The target is a sulfotransferase domain-containing protein.

Target sequence: MLPDSFAETGRHALRVRAVPPAMYQVIGERGSGTNILRKLIDSNIDIFRTEALGWKHGFPRMLAVPDNLLTVVCIRDARDWALSMHKRPWHAHPLMQHLSFSDFIRATWRARVDRISDFETIHPELDAVGAELQFDRHPLTGRPFSNLFALRRAKLESHLSMLERGGDVAIMRMEAVLADPEAALNWLADRFELKRQGKLKEVRARLGNRFNPSTGPTPRPETPGAMSDRDLEFLRAQLDDALEARLGYVY

Starting minibinder sequence: MSKEFFLSAIKGGKKNAARQIIRNFSDDEGDPEVLEITDAFLALFKSKKSDEEAADVMLKFWSKMKKLLNDDELNYESAMKVLRELGS

Structure prediction before any mutation:
């Protein structure tokens, strides 16, 4: 159960195991800071990164998780998230990438595989690039999401459900992490008895660090700097206000 | 990290263990240099006569690679040097 204090702090730790976790995975929707948080943890904490929960942006479908796994859930303000999804439309079908922001958030979400290496369950010898990314369909009904915020609701519900699966979980708000990364890392390490390593470093050089962007068609409609009132009305109509308020978000 | 963790990882398969360990130090698992390092790492501990010895090599590799990462000295050349040192 996410405590009421999360709205203020942006951090919650559920620790169910006495032994510190040996491995972790960050999960969260695209555009929610999962890569930033992963890099911060990898660079500053001695813990093994796993993909045992599957695709980091997907719906974790298992009922049981490894008993030495710390699941770290990353979330973001829906307004900034929606703008980010349009500006950097990871996995969006090319037809969606040509939509204005307003049309984009209202359209049925259609996703495709853009890089096979991002998906451990896709065999590397299959030519799956461009195929539908079925991992973005509703995990129970198999139907595509009717709009971007329906996708968000389902992703949040699924990712937060990790609190109910009997494992060690940290829920972290992207805005809180970015406001004070040192405090976020110290909190995480303290709560789970993890070993901090070195001084805070936001980015460290790694193997395979060539730029390799996922690209959509260009040119594309410009993403606005802020959501219009009409788009905010749509957001409010689609999202669960009570859930968003518990996460510290008011729209 | 502990030897017991790496011993457990070996039971899930040496190829998968090698891939997962190298992924911890990589931005793009599909990069040719990462794939080459992964193959070299796998070859190193497949040559060991026991899982215990393989786990020891994995732990030493982890420690050396974490030091390179922490010192901002990690690259293809330094990773291959670690592999050569552990294989001698």
């Amino acid at each position: 159960m996410l405590p009421d204090s999360f709205a203020e702090t942006g951090r919650h730790a559920l620790r169910v195991r006495a032994v510190p976790p040996a491995m972790y995975q960050v999960i969260g929707e695209r555009g929610s800071g999962t890569n930033i948080l992963r890099k911060l943890i990898d660079s500053n904490i001695d813990i093994f990164r796993t993909e045992a929960l599957g695709w980091k942006h997907g719906f974790p479908r298992m009922l049981a998780v490894p008993d030495n796994l710390l699941t770290v859930v990353c979330i973001r303000d829906a307004r900034d998230w929606a703008l980010s999804m349009h500006k950097r439309p990871w996995h969006a079908h090319p037809l969606m990438q040509h939509l204005s922001f307003s049309d984009f958030i209202r359209a049925t979400w259609r996703a495709r595989v853009d890089r096979i290496s991002d998906f451990e369950t896709i065999h590397p010898e299959l030519d799956a690039v461009g195929a539908e990314l079925q991992f973005d369909r509703h995990p129970l009904t198999g139907r595509p999401f009717s709009n971007l915020f329906a996708l968000r609701r389902a992703k949040l519900e699924s990712h937060l459900s990790m609190l109910e699966r009997g494992g060690d979980v940290a829920i972290m708000r992207m805005e809180a992490v970015l406001a004070d990364p040192e405090a976020a890392l110290n909190w995480l390490a303290d709560r789970f008895e993890l070993k901090r390593q070195g001084k805070l470093k936001e980015v460290r050089a790694r193997l395979g660090n060539r730029f390799n962007p996922s690209t959509g068609p260009t040119p594309r409609p410009e993403t606005p700097g802020a959501m219009s009132d009409r788009d905010l009305e749509f957001l409010r109509a689609q999202l669960d206000d009570a859930l968003e308020a518990r996460l510290g978000y008011v729209y | 990290m502990s030897k017991e963790f790496f011993l457990s990882a070996i039971k899930g398969g040496k190829k998968n263990a090698a891939r997962q360990i190298i992924r911890n130090f990589s931005d793009d698992e599909g990069d040719p240099e990462v794939l080459e390092i992964t193959d070299a790492f796998l070859a190193l501990f497949k040559s060991k006569k026991s899982d215990e010895e393989a786990a020891d090599v994995m732990l030493k590799f982890w420690s050396k690679m974490k030091k390179l990462l922490n010192d901002d000295e990690l690259n293809y050349e330094s990773a291959m040097k670690v592999l050569r040192e552990l294989g001698s």

Every structure and binding outcome described here comes from computation, not from experiment.

## Candidate 1: F5I and E33T

Relative to the starting design, which is the first template, F5I with E33T makes the predicted interaction neither stronger nor weaker. F5, in the binder's first helix, rests against target A22, M23 and F48. Isoleucine gives up the methionine but keeps the rest, so a smaller hydrophobic side chain appears adequate. Binder position 33 has no lasting contact before or after, and the template stays.

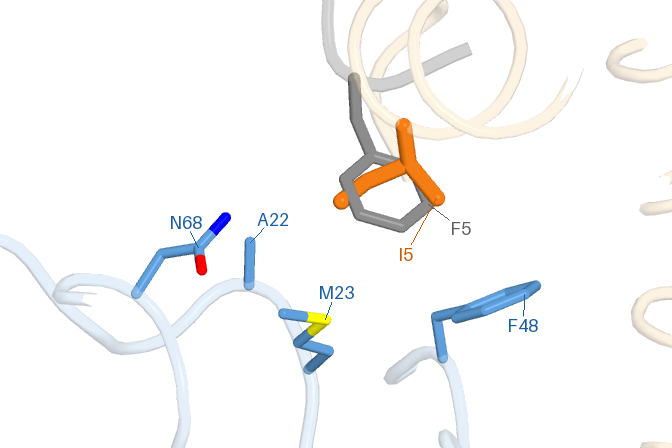
F5I, with the old side chain in gray, the new one in orange, and target A22, M23, F48 and N68 in blue. Here and below, any dashes link polar atoms that lie close in one sampled model; the description keeps to bonds found in a majority of the models.

## Candidate 2: I21A

By the model's reckoning, the I21A variant binds about as well as the template. Shortening this helix 2 side chain nearly removes its contact with target F48. Binder F6 now meets that ring and may make up the difference. The mutation is not kept.

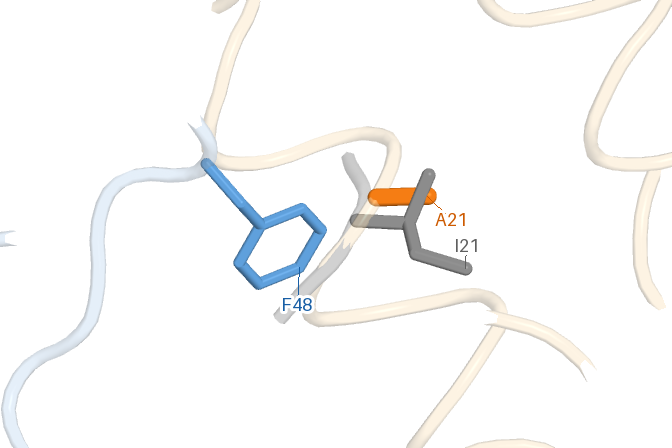
I21A beside target F48.

## Candidate 3: N24E and D27W

With N24E and D27W, predicted binding suffers badly. In the template, N24 of helix 2 lies against target F48 and R49 and hydrogen bonds to the latter's backbone. Binder D27, in the following loop, pairs its backbone with that of target L207. The candidate cannot be placed reliably on the target, so its contacts are unknown, and neither mutation can be blamed alone.

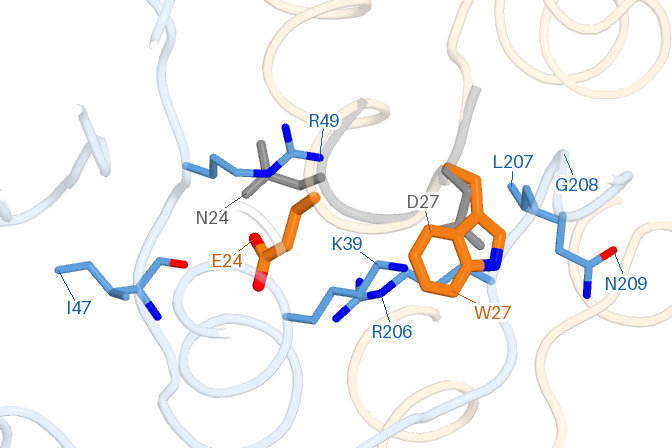
N24E and D27W laid onto the template's pose, near target K39, I47, R49 and R206 to N209.

## Candidate 4: N24D and D28S

N24D with D28S is expected to weaken the complex greatly, and again no dependable binding position emerges. Binder D28 bonds to target G208 through its backbone, which serine could also do, so suspicion falls on N24D. Aspartate keeps asparagine's shape but adds a charge and cannot donate the hydrogen bond to the backbone of target R49. With paired mutations, this remains an inference.

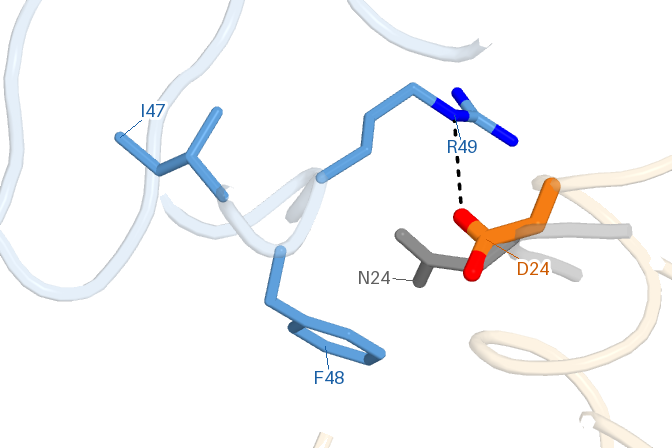
N24D with target I47, F48 and R49.

## Candidate 5: Y76G

The computed outcome of Y76G is no real change in binding. Binder Y76, in helix 5, only grazes target L207, as does glycine, so the ring seems to add little to the interface. The starting design remains the template.

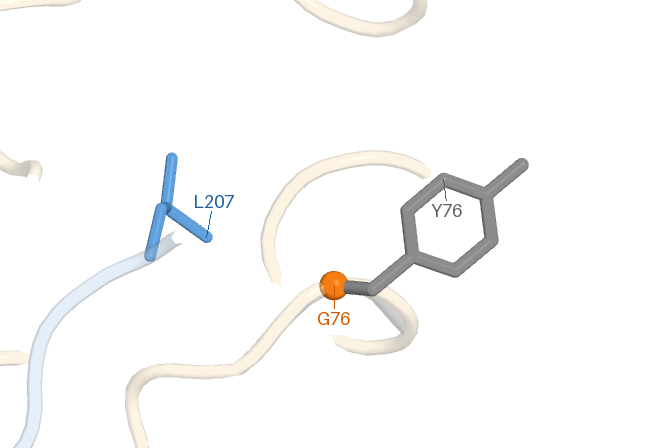
Y76G near target L207.

## Candidate 6: F5Q and L69F

Compared with the template, F5Q and L69F make the modelled interaction weaker. Polar glutamine loses the packing against target M23 and F48 and scarcely reaches A22. In helix 4, binder F69 adds contact with target D42 and S43, but its backbone no longer bonds to target R204. New salt bridges from binder D27 do not rescue the pair. Lost hydrophobic packing at position 5 is a plausible cause, though L69F may share the blame.

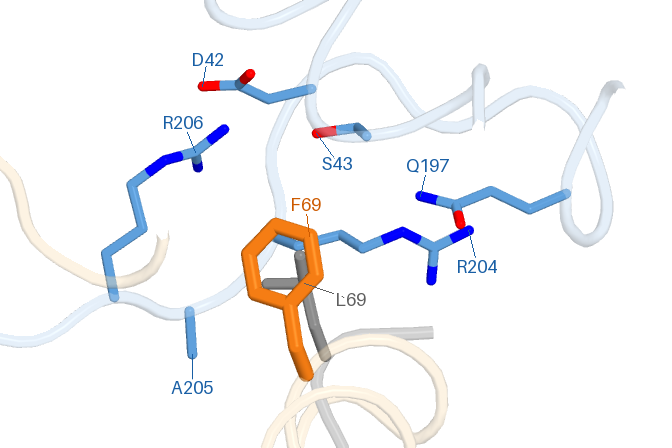
L69F among target D42, S43, Q197 and R204 to R206.

## Candidate 7: L74I and Y76F

The model rates the variant carrying L74I and Y76F a stronger binder than the template. Binder L74, in the loop before helix 5, touches target L207, while isoleucine, which branches closer to the backbone, also meets target R206. Position 76 still only brushes target L207. Elsewhere, binder F6 gains contact with target F48, and binder N24 loses its backbone bond to target R206. The contacts point toward L74I, though it is never tested alone. This candidate becomes the template.

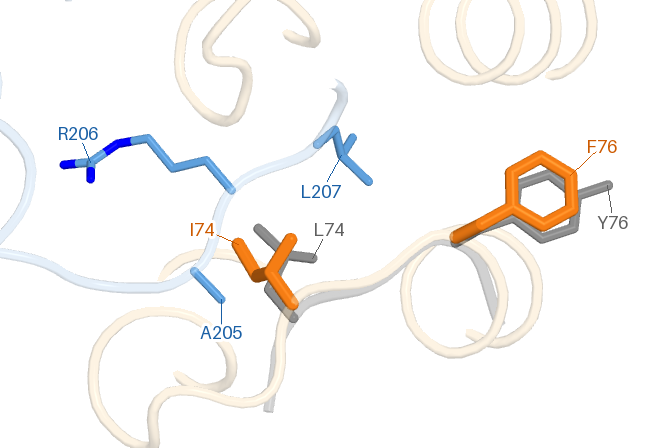
L74I and Y76F alongside target A205, R206 and L207.

## Candidate 8: R19P

In the case of R19P, predicted binding falls sharply. Binder R19 has only a glancing contact with target E120 in this template, and losing it hardly explains so large a drop. More likely, proline disturbs helix 2, since its ring constrains the backbone and leaves no amide hydrogen for helical bonding.

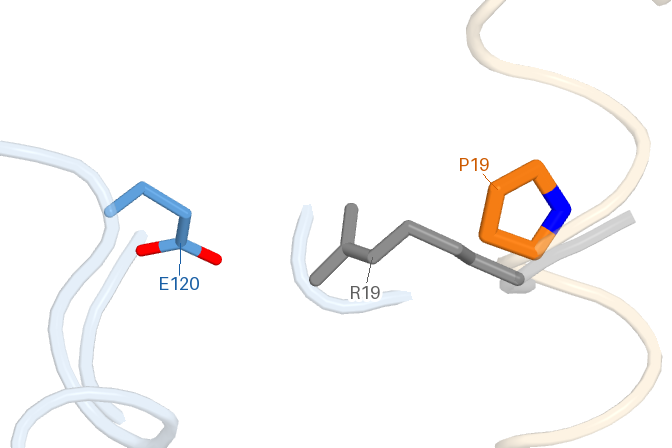
R19P near target E120.

## Candidate 9: F5R and D27P

Together, F5R and D27P are expected to leave the complex much weaker. Arginine at binder position 5 still reaches target F48 but leaves A22 and M23. Proline at binder position 27 loses the salt bridge to target K39, the packing against R206 and N209, and the backbone bond to L207. The binder shifts on the target, and either mutation could be responsible.

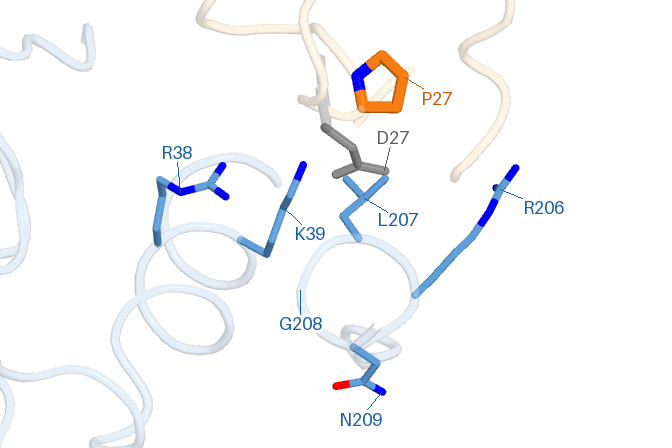
D27P with target R38, K39 and R206 to N209.

## Candidate 10: N70R

The predicted result of N70R is a gain in binding. In the template, this helix 4 asparagine hardly reaches the target. Arginine hydrogen bonds to target N44 and to the backbones of S43, Q197 and K199, and lies along Q197 and K201. Its length and its donor-rich tip appear to suit these backbone carbonyls, despite the nearby positive charge of target K201, which gains a salt bridge with binder D71. N70R joins L74I and Y76F in the template.

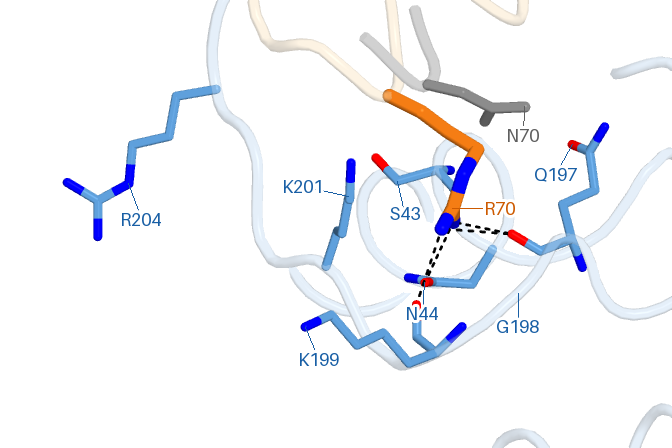
N70R among target S43, N44, Q197, K199 and K201.

## Candidate 11: L69D

Against the new template, L69D weakens the predicted interaction. Binder L69 sits against target D42 and R206. Aspartate forms a hydrogen bond with target S43 and a salt bridge with R206, but binder D71 and D72 lose their respective contacts with target K201 and V203. The new polar bonds may not repay the lost packing and the cost of placing an acid near target D42.

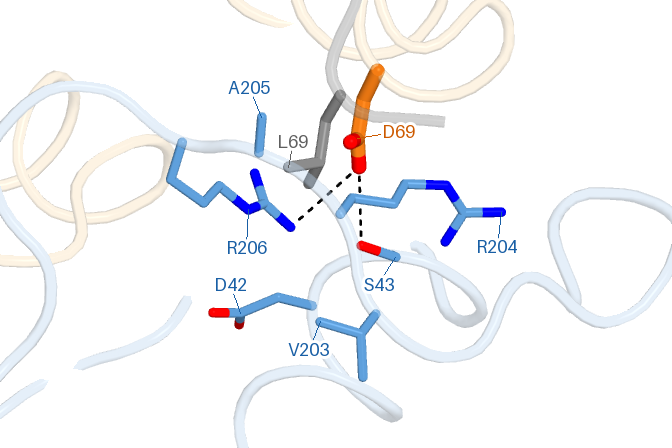
L69D with target D42, S43 and V203 to R206.

## Candidate 12: I37V and W62F

As modelled, the variant with I37V and W62F is a far weaker binder than the template. Valine in helix 3 preserves the contact with target L207. Phenylalanine in helix 4 still meets target F48, but it is smaller than tryptophan and lacks the ring NH, so the packing against target I47 and the hydrogen bond to D46 disappear. W62F is therefore the likelier cause.

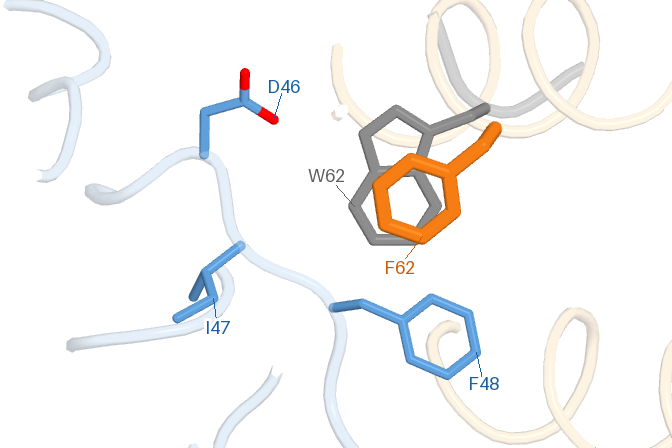
W62F beside target D46, I47 and F48.

## Candidate 13: N24I and N75L

With N24I and N75L, computed binding suffers severely, and the binder's placement is too uncertain to read contacts from. In the template, loop residue N75 only skims target L207, whereas N24 bonds to the backbone of target R49, which an isoleucine side chain cannot do. Every candidate replacing N24 fares this way, suggesting that asparagine matters, although each carries a second mutation.

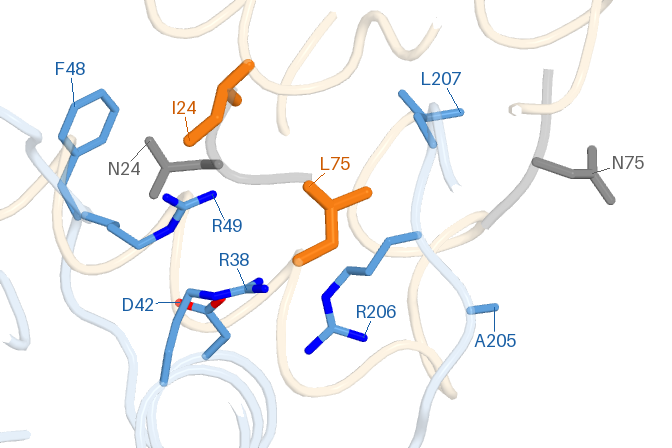
N24I and N75L laid onto the template's pose, near target F48, R49, R206 and L207.

## Candidate 14: E33L

E33L is expected to weaken the complex. In this template, E33 of helix 3 hydrogen bonds to the backbone of target G208, while leucine finds no stable contact. Binder R19 and R23 also lose their salt bridges to target E120. E33T may have been tolerated in candidate 1 because the glutamate had no steady contact to lose in that template.

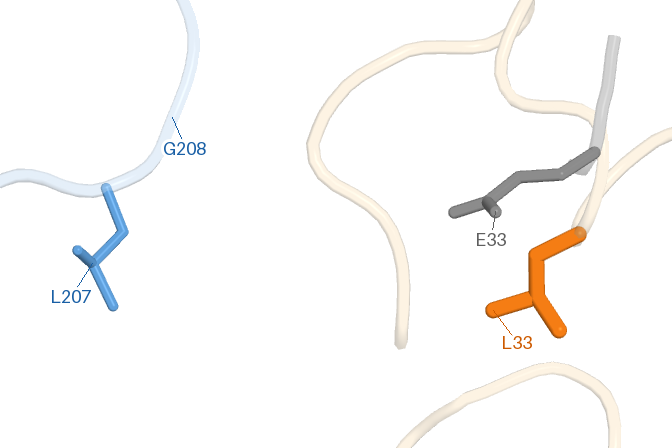
E33L near target L207 and G208.

## Candidate 15: E29Q and R70D

The outcome of E29Q with R70D is a large predicted loss of binding. Glutamine at binder loop position 29 removes a negative charge near target E120, which should be harmless or helpful. Aspartate at position 70, however, loses the arginine's hydrogen bonds. It is short and cannot donate to backbone carbonyls, so R70D probably drives the loss.

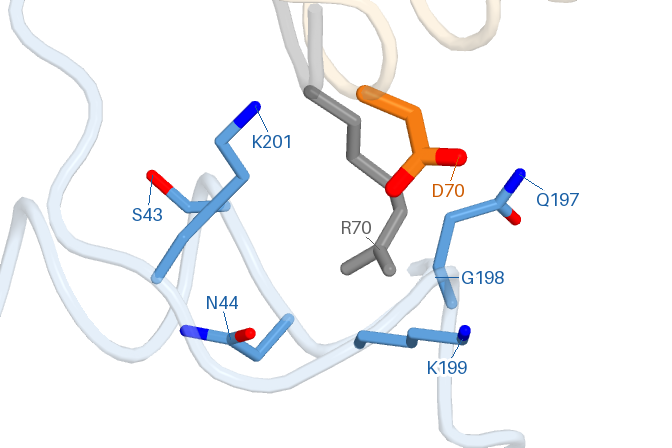
R70D among target S43, N44, Q197, K199 and K201.

## Candidate 16: F5M and R70S

Relative to the template, F5M and R70S make the computed interaction much weaker. Methionine keeps the contacts with target A22, M23 and F48, but serine only brushes the target and makes none of the arginine's hydrogen bonds. Position 70 again looks responsible, and because serine is neutral, reach seems to matter apart from any negative charge.

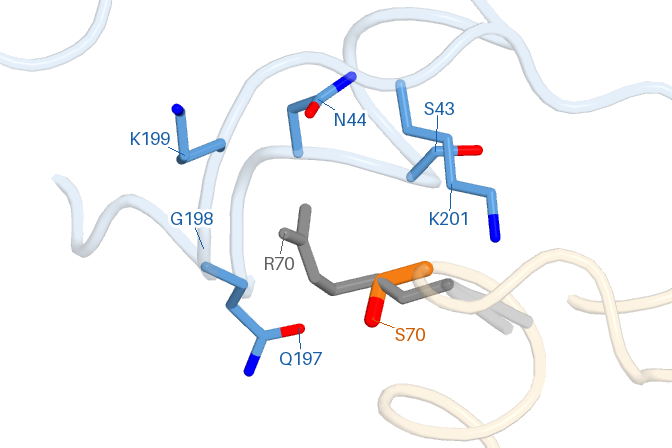
R70S with target S43, N44, Q197, K199 and K201.

## The final design

The best design overall is candidate 10, which carries N70R, L74I and Y76F and is predicted to bind far better than the start, with a confidently modelled interface.

Final sequence: MSKEFFLSAIKGGKKNAARQIIRNFSDDEGDPEVLEITDAFLALFKSKKSDEEAADVMLKFWSKMKKLLRDDEINFESAMKVLRELGS

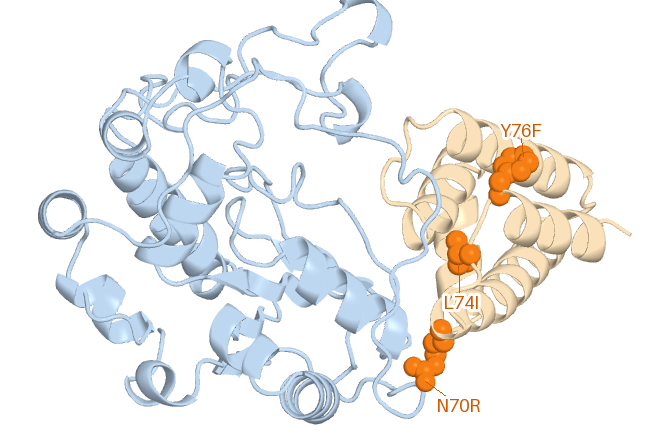
The whole final complex, with the target in pale blue, the binder in pale orange, and the side chains changed by N70R, L74I and Y76F as orange spheres.

## What the target wants from a binder

Around target F48, the predictions favor a hydrophobic side chain at binder position 5, with tryptophan at 62 and asparagine at 24 combining packing and hydrogen bonding. Along target R206 to G208, they favor backbone pairing from binder residues 25, 27 and 28, glutamate at 33, and aliphatic packing from V34, I37, L69 and I74. Between target S43 and K199, they favor a long hydrogen bond donor, arginine, at binder position 70, the only gain traced to a single mutation. Binder positions 21 and 76 tolerate much smaller residues.

The predictions argue against proline at binder position 19, aspartate at 69 and leucine at 33. On the less direct evidence of paired mutations, they also disfavor replacing N24, D27 or W62, putting a polar or charged residue at 5, and shortening the side chain at 70.